The target is the bacterial very short patch repair endonuclease.

Target sequence: MTVAESDERTDVLTEEQRRRCMAANKGRNTKPELLLRKKLWSLGLRYRIGHNLPGRPDIVFVSRRLAIFVDGCFWHRCPEHFRMPKTNHDFWERKISRNVSRDAEVTAQLAAAGWQVLRIWEHELRQDFDGVVIRIQRTIGQ

Starting minibinder, the first template: QGLEDLPPEERKEATLKHESFRQMIQEAIEKARREGNHRKERQLKALLKFLDRKYYSGLLTEAVVNEINSELMDIIQAQ

In silico complex, binder last:
């Protein structure tokens, strides 16, 4: 099974289903996000999670006033990976439009409060993990 | 336990998500079958099974939907 057969798990082999369940229940701690956080920590970059800011950024560097969001490609209308479902169109249009509008509002609120905002597509972590890490390092070094 | 343990509004949304993604995956299965792409067909059937399992377990959350969408797109775009 493609989803279950991936070797991109973090720990114990029976973990595939358990890991997906944990990520699904929280809605934020996805596998790519967890790998990113582990990598950043190993590089000595000290972030906070759960920091109380508009939009509840996934990763926050408080002293650098940098807020990082890892956006799911479907829910945030990624140009490459979003496809509008054919059924239940009004439900999806309303839900996705609200997410996109909220993303813009949150980014503007953070910027007005002096925060730099970096929004990363989840697919970028899957396809170019190292490139994302470099982009974050350059942003922090500015 | 499972789907029936969800609050009514969450259960209603889960059903809408399930209906939409089940249809999207079924359409992809039919296309793979018409093209004779047995590997892709097998992968999509497994993804459909995963979707159904999450739905009936009451675990078809936004994060799971996003994961299913990502896998669907990866499978469709392979080769």
């Amino acid at each position: 099974m493609t989803v279950a057969e991936s070797d991109e798990r973090t720990d114990v082999l029976t973990e595939e289903q358990r890991r997906r369940c944990m990520a699904a229940n929280k809605g934020r701690n996805t596998k790519p996000e967890l790998l990113l956080r582990k990598k950043l920590w190993s590089l000595g970059l000290r972030y906070r999670i759960g920091h109380n800011l508009p939009g509840r950024p996934d990763i926050v560097f408080v002293s650098r006033r940098l807020a990082i969001f890892v956006d799911g490609c479907f829910w945030h209308r990624c140009p490459e990976h979003f496809r509008m479902p054919k059924t239940n169109h009004d439900f999806w249009e309303r839900k996705i439009s609200r997410n996109v509008s909220r993303d813009a509002e949150v980014t503007a609120q953070l910027a007005a409060a002096g925060w730099q905002v970096l929004r990363i597509w989840e697919h970028e972590l899957r396809q170019d993990f190292d490139g994302v890490v470099i982009r974050i390092q350059r942003t922090i070094g500015q | 336990q499972g789907l029936e343990d969800l609050p009514p509004e969450e259960r209603k949304e889960a059903t809408l998500k399930h209906e939409s993604f089940r249809q999207m995956i079924q359409e992809a299965i039919e296309k793979a079958r018409r093209e004779g792409n047995h590997r892709k067909e097998r992968q999509l059937k497994a993804l459909l099974k995963f979707l159904d399992r999450k739905y009936y377990s009451g675990l078809l959350t936004e994060a799971v939907v996003n994961e299913i969408n990502s896998e669907l797109m990866d499978i469709i775009q392979a080769q």

Nothing here comes from an experiment: every structure and every effect on binding is a prediction.

Step 1 makes two substitutions in the binder, p.Glu13Trp in helix 1 and p.Leu59His in a loop, and the pair is predicted to be strongly deleterious. In the template, Glu13 lies against target Phe91 and forms a salt bridge with target Lys95, while Leu59 has no stable contact. The variant cannot be placed reliably on the target, so its contacts are unknown. Trading the salt bridge for a bulky ring is a plausible cause, but the two effects cannot be separated. Neither substitution is kept.

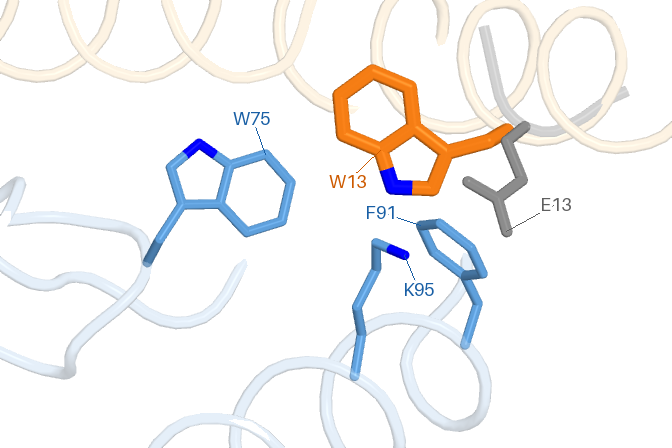
Close-up of p.Glu13Trp laid onto the template's pose, with the old side chain gray, the new one orange, and target Trp75, Phe91 and Lys95 blue. These views use one predicted model apiece and draw its polar contacts as dashes; some don't hold up in repeat predictions, and the text doesn't count them.

Step 2, p.Gln77Val in helix 3, is predicted to be neutral. The binder sits somewhat differently, but neither glutamine nor valine consistently reaches the target, which probably explains the tolerance. The template is unchanged.

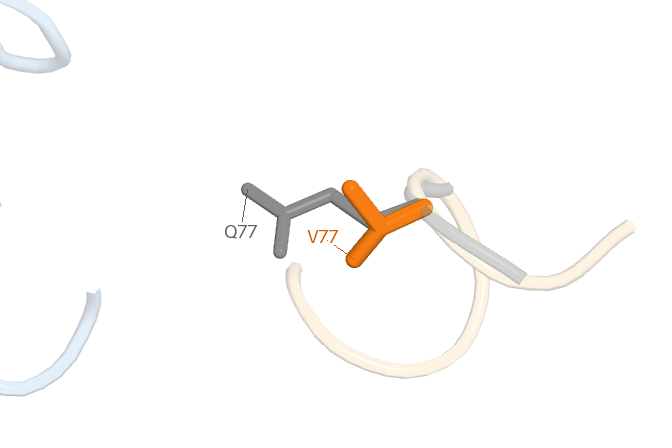
The p.Gln77Val site, with no target residue near enough to draw.

In step 3, the loop substitution p.Leu59Met leaves predicted binding about the same. Although the pose moves, one hydrophobic side chain replaces another and neither engages the target steadily. Leu59 stays.

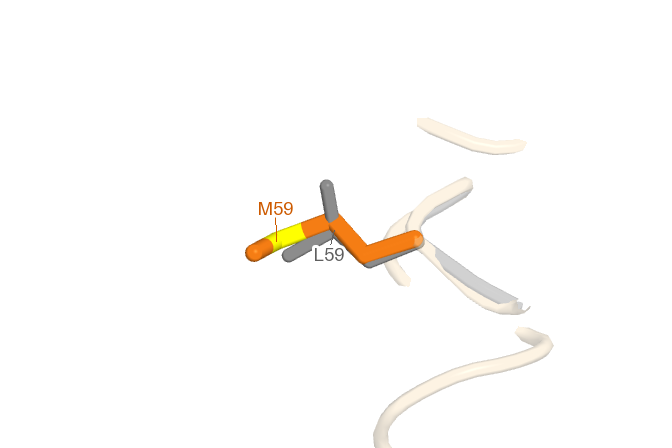
The p.Leu59Met site, with no target residue in range.

Step 4 introduces p.Glu27Trp in helix 1, and the variant is predicted to bind more weakly. Binder Glu27 rests against target Lys86 and pairs with its positive charge. Tryptophan cannot form that salt bridge and finds no lasting contact in the shifted pose, so the binder appears to give up an interaction for nothing. Glu27 is retained.

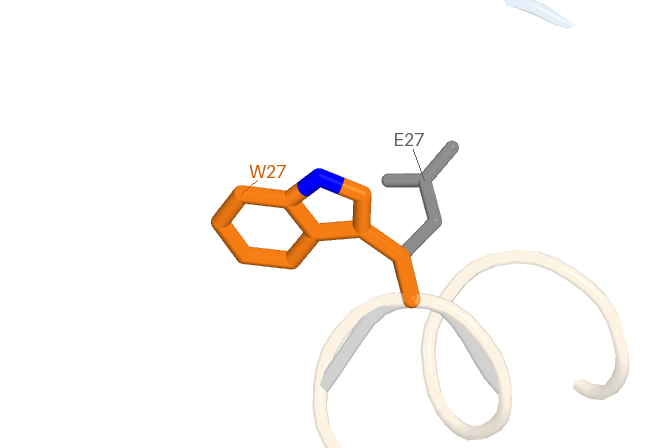
View of p.Glu27Trp in the variant's pose, where no target residue is close enough to show.

With p.Asn69Phe in helix 3, step 5 is predicted to bind much more tightly. Asparagine touches only target Phe74. As the binder resettles, phenylalanine keeps that contact and extends to target Cys73, His81, Phe82 and Arg83. A large, flat, nonpolar ring suits such aromatic surroundings, and it likely buries surface that the small amide leaves uncovered. This variant becomes the template.

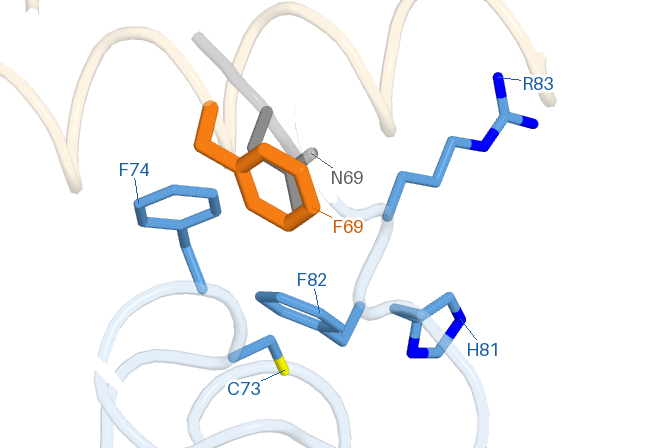
Substitution p.Asn69Phe among target Cys73, Phe74, His81, Phe82 and Arg83.

Step 6 combines p.Lys17Met in helix 1 with p.Met73Ile in helix 3, and together they are predicted to be beneficial. Binder Met17 meets the same target residues as the lysine, Trp75, Phe91 and Trp92, but without bringing a charge among their rings, which may make burial cheaper. Binder residue 73 trades target Arg83 for His81, and the pose adjusts. Either substitution could account for the gain, and both enter the template.

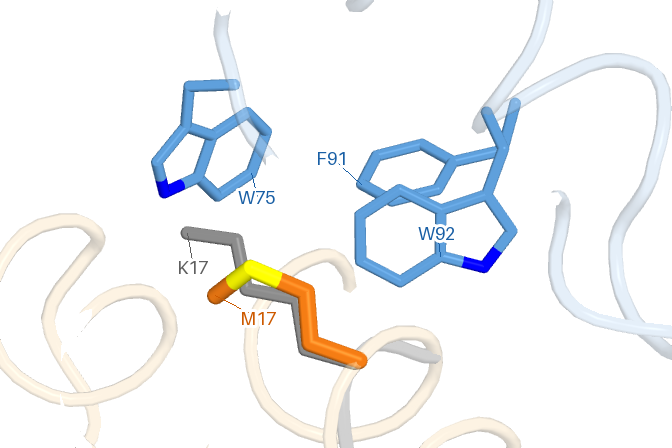
Substitution p.Lys17Met beside target Trp75, Phe91 and Trp92.

Step 7, p.Phe69Asp in helix 3, is predicted to be deleterious. Aspartate still touches target Phe74 and gains a salt bridge with target Arg83, but no longer reaches Cys73, His81 or Phe82. Binder Glu27 also stops packing against target Lys86. The new charge pair seems a poor exchange for broad nonpolar contact, and the template keeps Phe69.

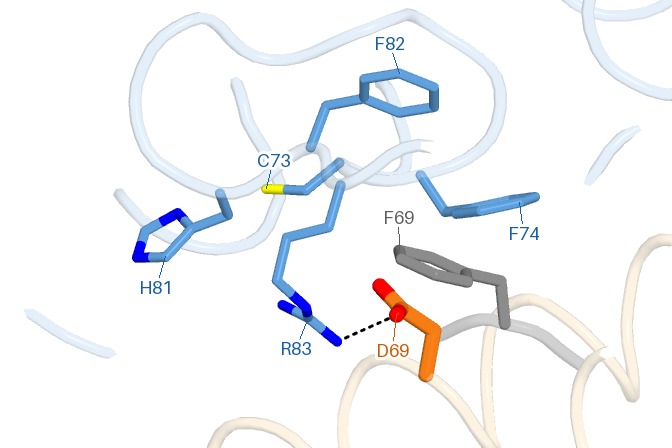
Substitution p.Phe69Asp with target Cys73, Phe74, His81, Phe82 and Arg83.

Step 8 pairs p.Phe69Met with p.Ile75Val, both in helix 3, and the result is predicted to bind worse. Met69 reaches only target Phe74, and Val75 loses the isoleucine's glancing contact with target Gln17. In the altered pose, binder Glu62 loses its backbone hydrogen bond to target Trp75 and its salt bridge with target Lys95, while binder Asn66 loses its hydrogen bond to target Glu122. Hydrophobicity alone may not suffice at position 69, though the second substitution clouds that inference. Both are dropped.

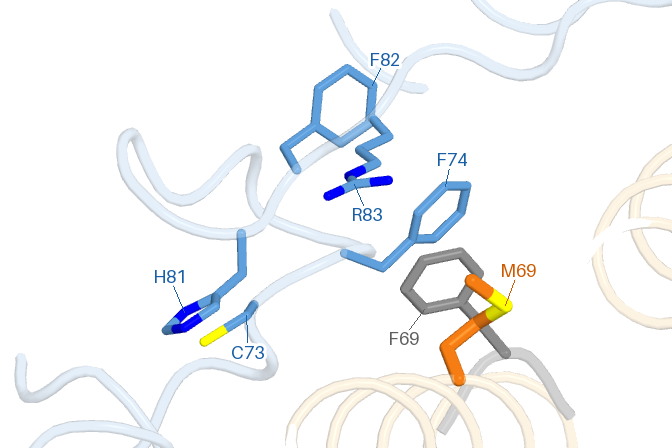
Substitution p.Phe69Met with target Cys73, Phe74, His81, Phe82 and Arg83.

In step 9, p.Asn66Glu in helix 3 is predicted to make the design bind better. Asparagine lies against target Gly72 and Trp75 and hydrogen-bonds to target Glu122. Glutamate keeps that packing, adds target Phe74, and hydrogen-bonds to the target backbone at Cys73, Phe74 and Trp75. Consecutive backbone NH groups in a loop can cradle a carboxylate, and the new bonds apparently outweigh both the lost one and the nearby like charge of Glu122. Glu66 joins the template.

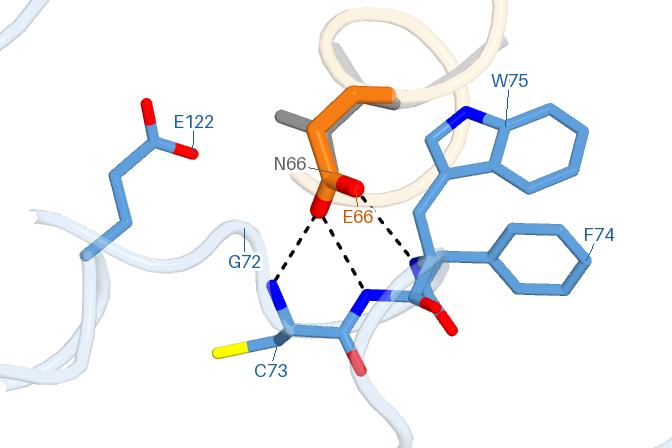
Substitution p.Asn66Glu next to target Gly72, Cys73, Phe74, Trp75 and Glu122.

Step 10 makes p.Arg42Ser in helix 2, with essentially no predicted effect. Arginine only grazes target Thr10 and Val12, and serine holds no contact, so there seems to be little to lose. The substitution is not carried forward.

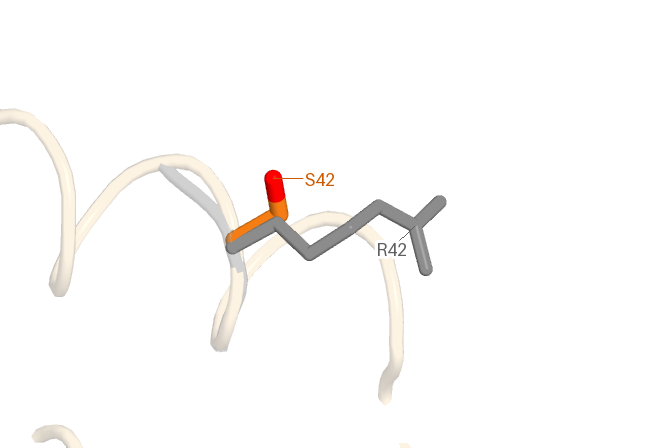
The p.Arg42Ser site, with no target residue close enough to appear.

Step 11, p.Gln23His in helix 1, is predicted to be neutral. Glutamine brushes target Lys86 and Thr87, and histidine settles more fully against them as the pose changes. The added contact brings no evident benefit, so Gln23 remains.

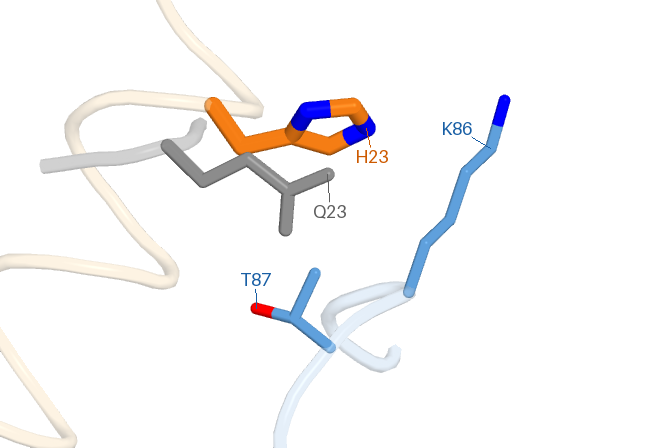
Substitution p.Gln23His beside target Lys86 and Thr87.

Step 12 places p.Ser20Tyr in helix 1 and is predicted to weaken binding. Serine fits against target Pro85 and Trp92 and hydrogen-bonds to target Thr87, including its backbone, and to Asn88 and Trp92. Tyrosine keeps the packing and reaches target Phe74 and the backbone of target Arg83, but forfeits the serine's hydrogen bonds. The binder moves: its Leu16 loses a backbone hydrogen bond to target Asn88, and its Met17 and Phe21 leave target Phe91 and Trp92, respectively. New contacts from binder Ser70 to target Arg126 and binder Gln77 to target Gln127 do not compensate. The ring is probably too large for this site, and Ser20 stays.

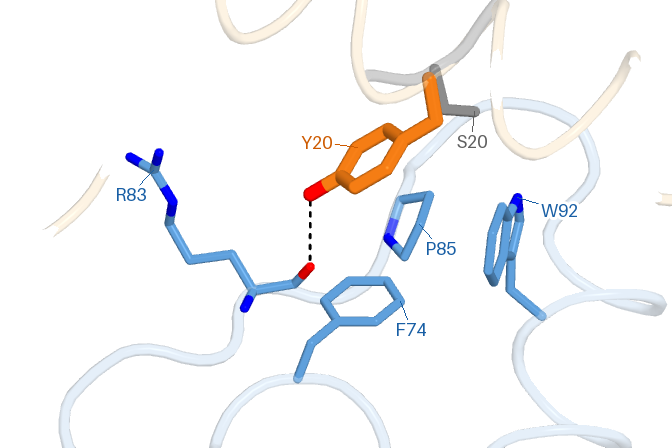
Substitution p.Ser20Tyr with target Phe74, Arg83, Pro85 and Trp92.

Step 13, p.Ser20Thr at the same position, is predicted to be deleterious. Threonine still meets target Pro85 and Trp92, but hydrogen-bonds only to Trp92. Binder Leu16 and Glu19 lose their hydrogen bonds to target Asn88, and binder Met17 leaves target Phe91, although binder Glu66 gains contact with target Cys73. Since threonine retains a hydroxyl, even an extra methyl group appears enough to disturb this polar network. The template keeps serine.

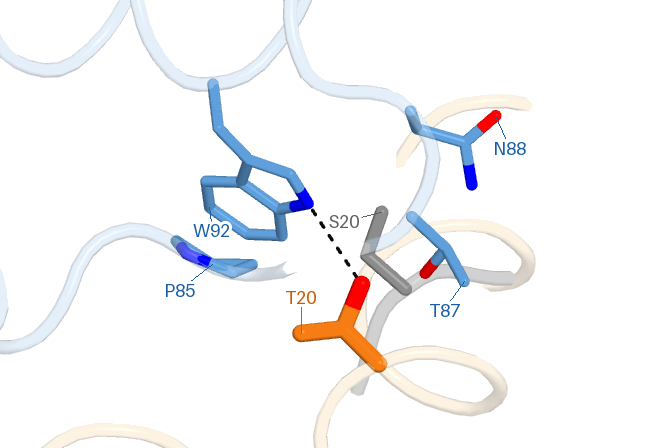
Substitution p.Ser20Thr with target Pro85, Thr87, Asn88 and Trp92.

In step 14, p.Phe69Asn restores the starting residue in helix 3, and the variant is predicted to bind more weakly. Contact shrinks to target Phe74 alone, without Cys73, His81, Phe82 or Arg83. This suggests that the ring still matters with Met17, Glu66 and Ile73 present in the binder. Phe69 is retained.

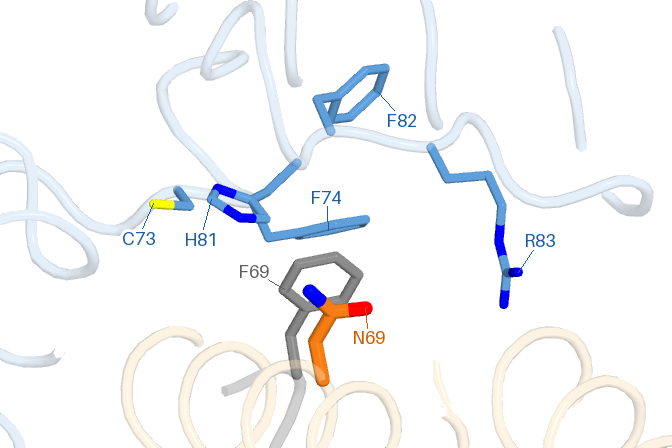
Substitution p.Phe69Asn among target Cys73, Phe74, His81, Phe82 and Arg83.

Step 15 brings p.Ile76Asp to helix 3 and is predicted to bind about as well as the template. A marginal contact with target Arg83 becomes a salt bridge. Charge pairs exposed to water often yield little net energy, which may be the case here. The template does not change.

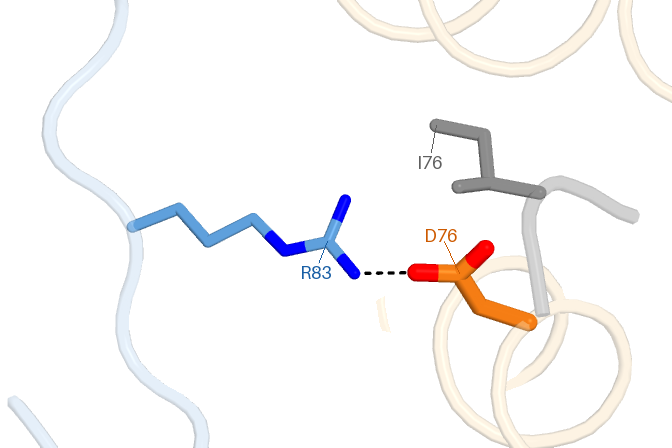
Substitution p.Ile76Asp near target Arg83.

For step 16, p.Glu62Asp in helix 3, the predicted effect is neutral. Despite a shift in pose, aspartate preserves the packing and backbone hydrogen bond with target Trp75 and the salt bridge with target Lys95. Either acid seems able to do this job, and Glu62 stays.

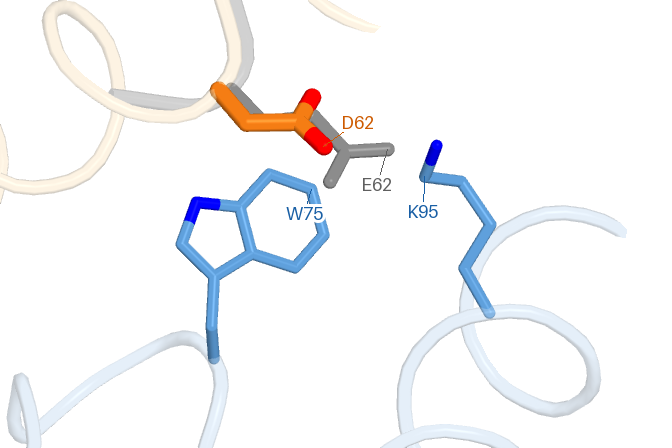
Substitution p.Glu62Asp beside target Trp75 and Lys95.

Step 17, p.Val65Glu in helix 3, is predicted to bind worse. Valine nestles against target Phe74 and Trp75, whereas glutamate, in a displaced pose, touches only Trp75. A charged group is likely a poor replacement for a compact hydrophobic one against these rings. Val65 is kept.

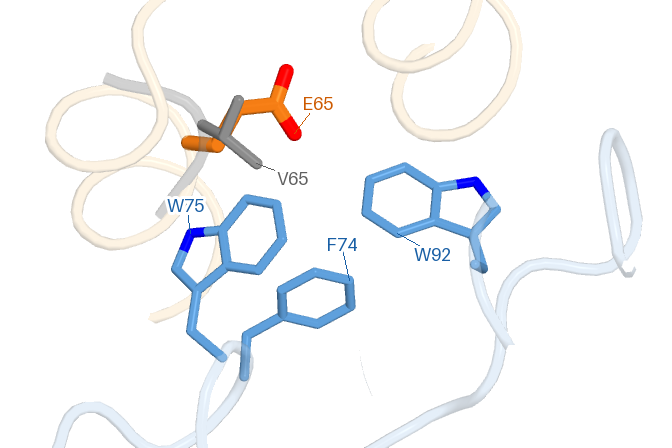
Substitution p.Val65Glu with target Phe74, Trp75 and Trp92.

In step 18, p.Ile76Gln in helix 3 is predicted to be neutral. The faint contact with target Arg83 disappears and nothing stable replaces it. With nonpolar, acidic and uncharged polar residues all faring alike, this position appears to contribute little. Ile76 remains.

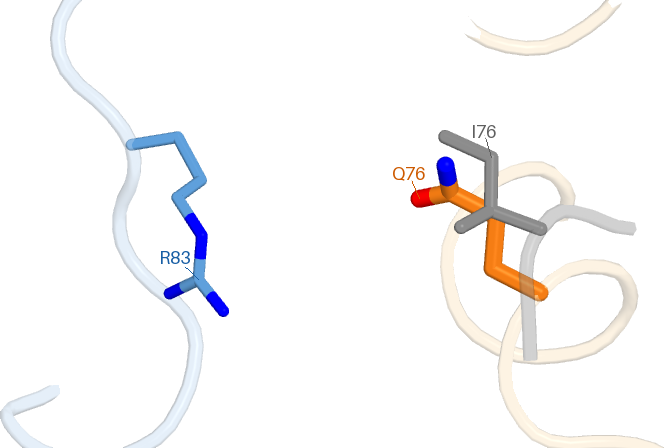
Substitution p.Ile76Gln near target Arg83.

The best design is the template from step 9, which carries p.Lys17Met, p.Asn66Glu, p.Asn69Phe and p.Met73Ile. It is predicted to bind much more tightly than the starting minibinder, and its interface is modelled with confidence.

Final sequence: QGLEDLPPEERKEATLMHESFRQMIQEAIEKARREGNHRKERQLKALLKFLDRKYYSGLLTEAVVEEIFSELIDIIQAQ

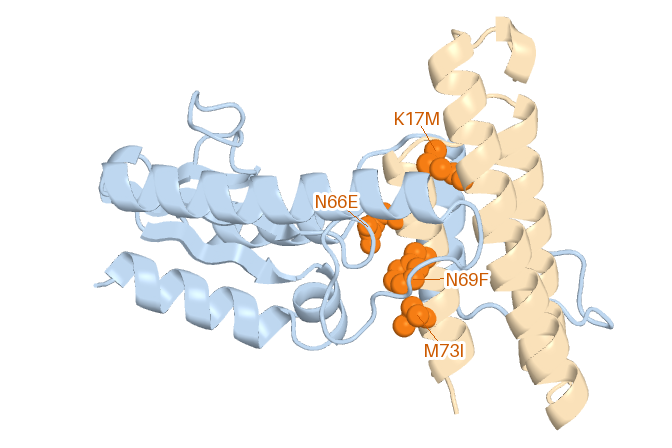
The whole final complex, with the target pale blue, the binder pale orange and the side chains that differ from the start as orange spheres.

Against this target, the predictions favor a binder whose helices 1 and 3 cover the aromatic surface of target Phe74, Trp75, Phe91 and Trp92 while hydrogen-bonding to the adjoining loops. In binder helix 3, they favor phenylalanine at 69 to reach target His81 and Phe82, glutamate at 66 to engage the target backbone from Cys73 to Trp75, and a compact hydrophobic residue at 65. Either acid at binder position 62 can pair with target Lys95. In helix 1, they favor a small hydrogen-bonding serine at 20 and glutamate at 27, facing target Lys86. Binder Met17 and Ile73 are supported only as a pair, and keeping Glu13 looks prudent, although it is never tested alone.

Binder positions 23, 42, 59, 76 and 77 tolerate the single substitutions tried, with no predicted gain. The predictions argue against enlarging Ser20, putting an acid at 65, exchanging the salt bridge at 27 for bulk, or giving up the ring at 69, even in return for a new charge pair.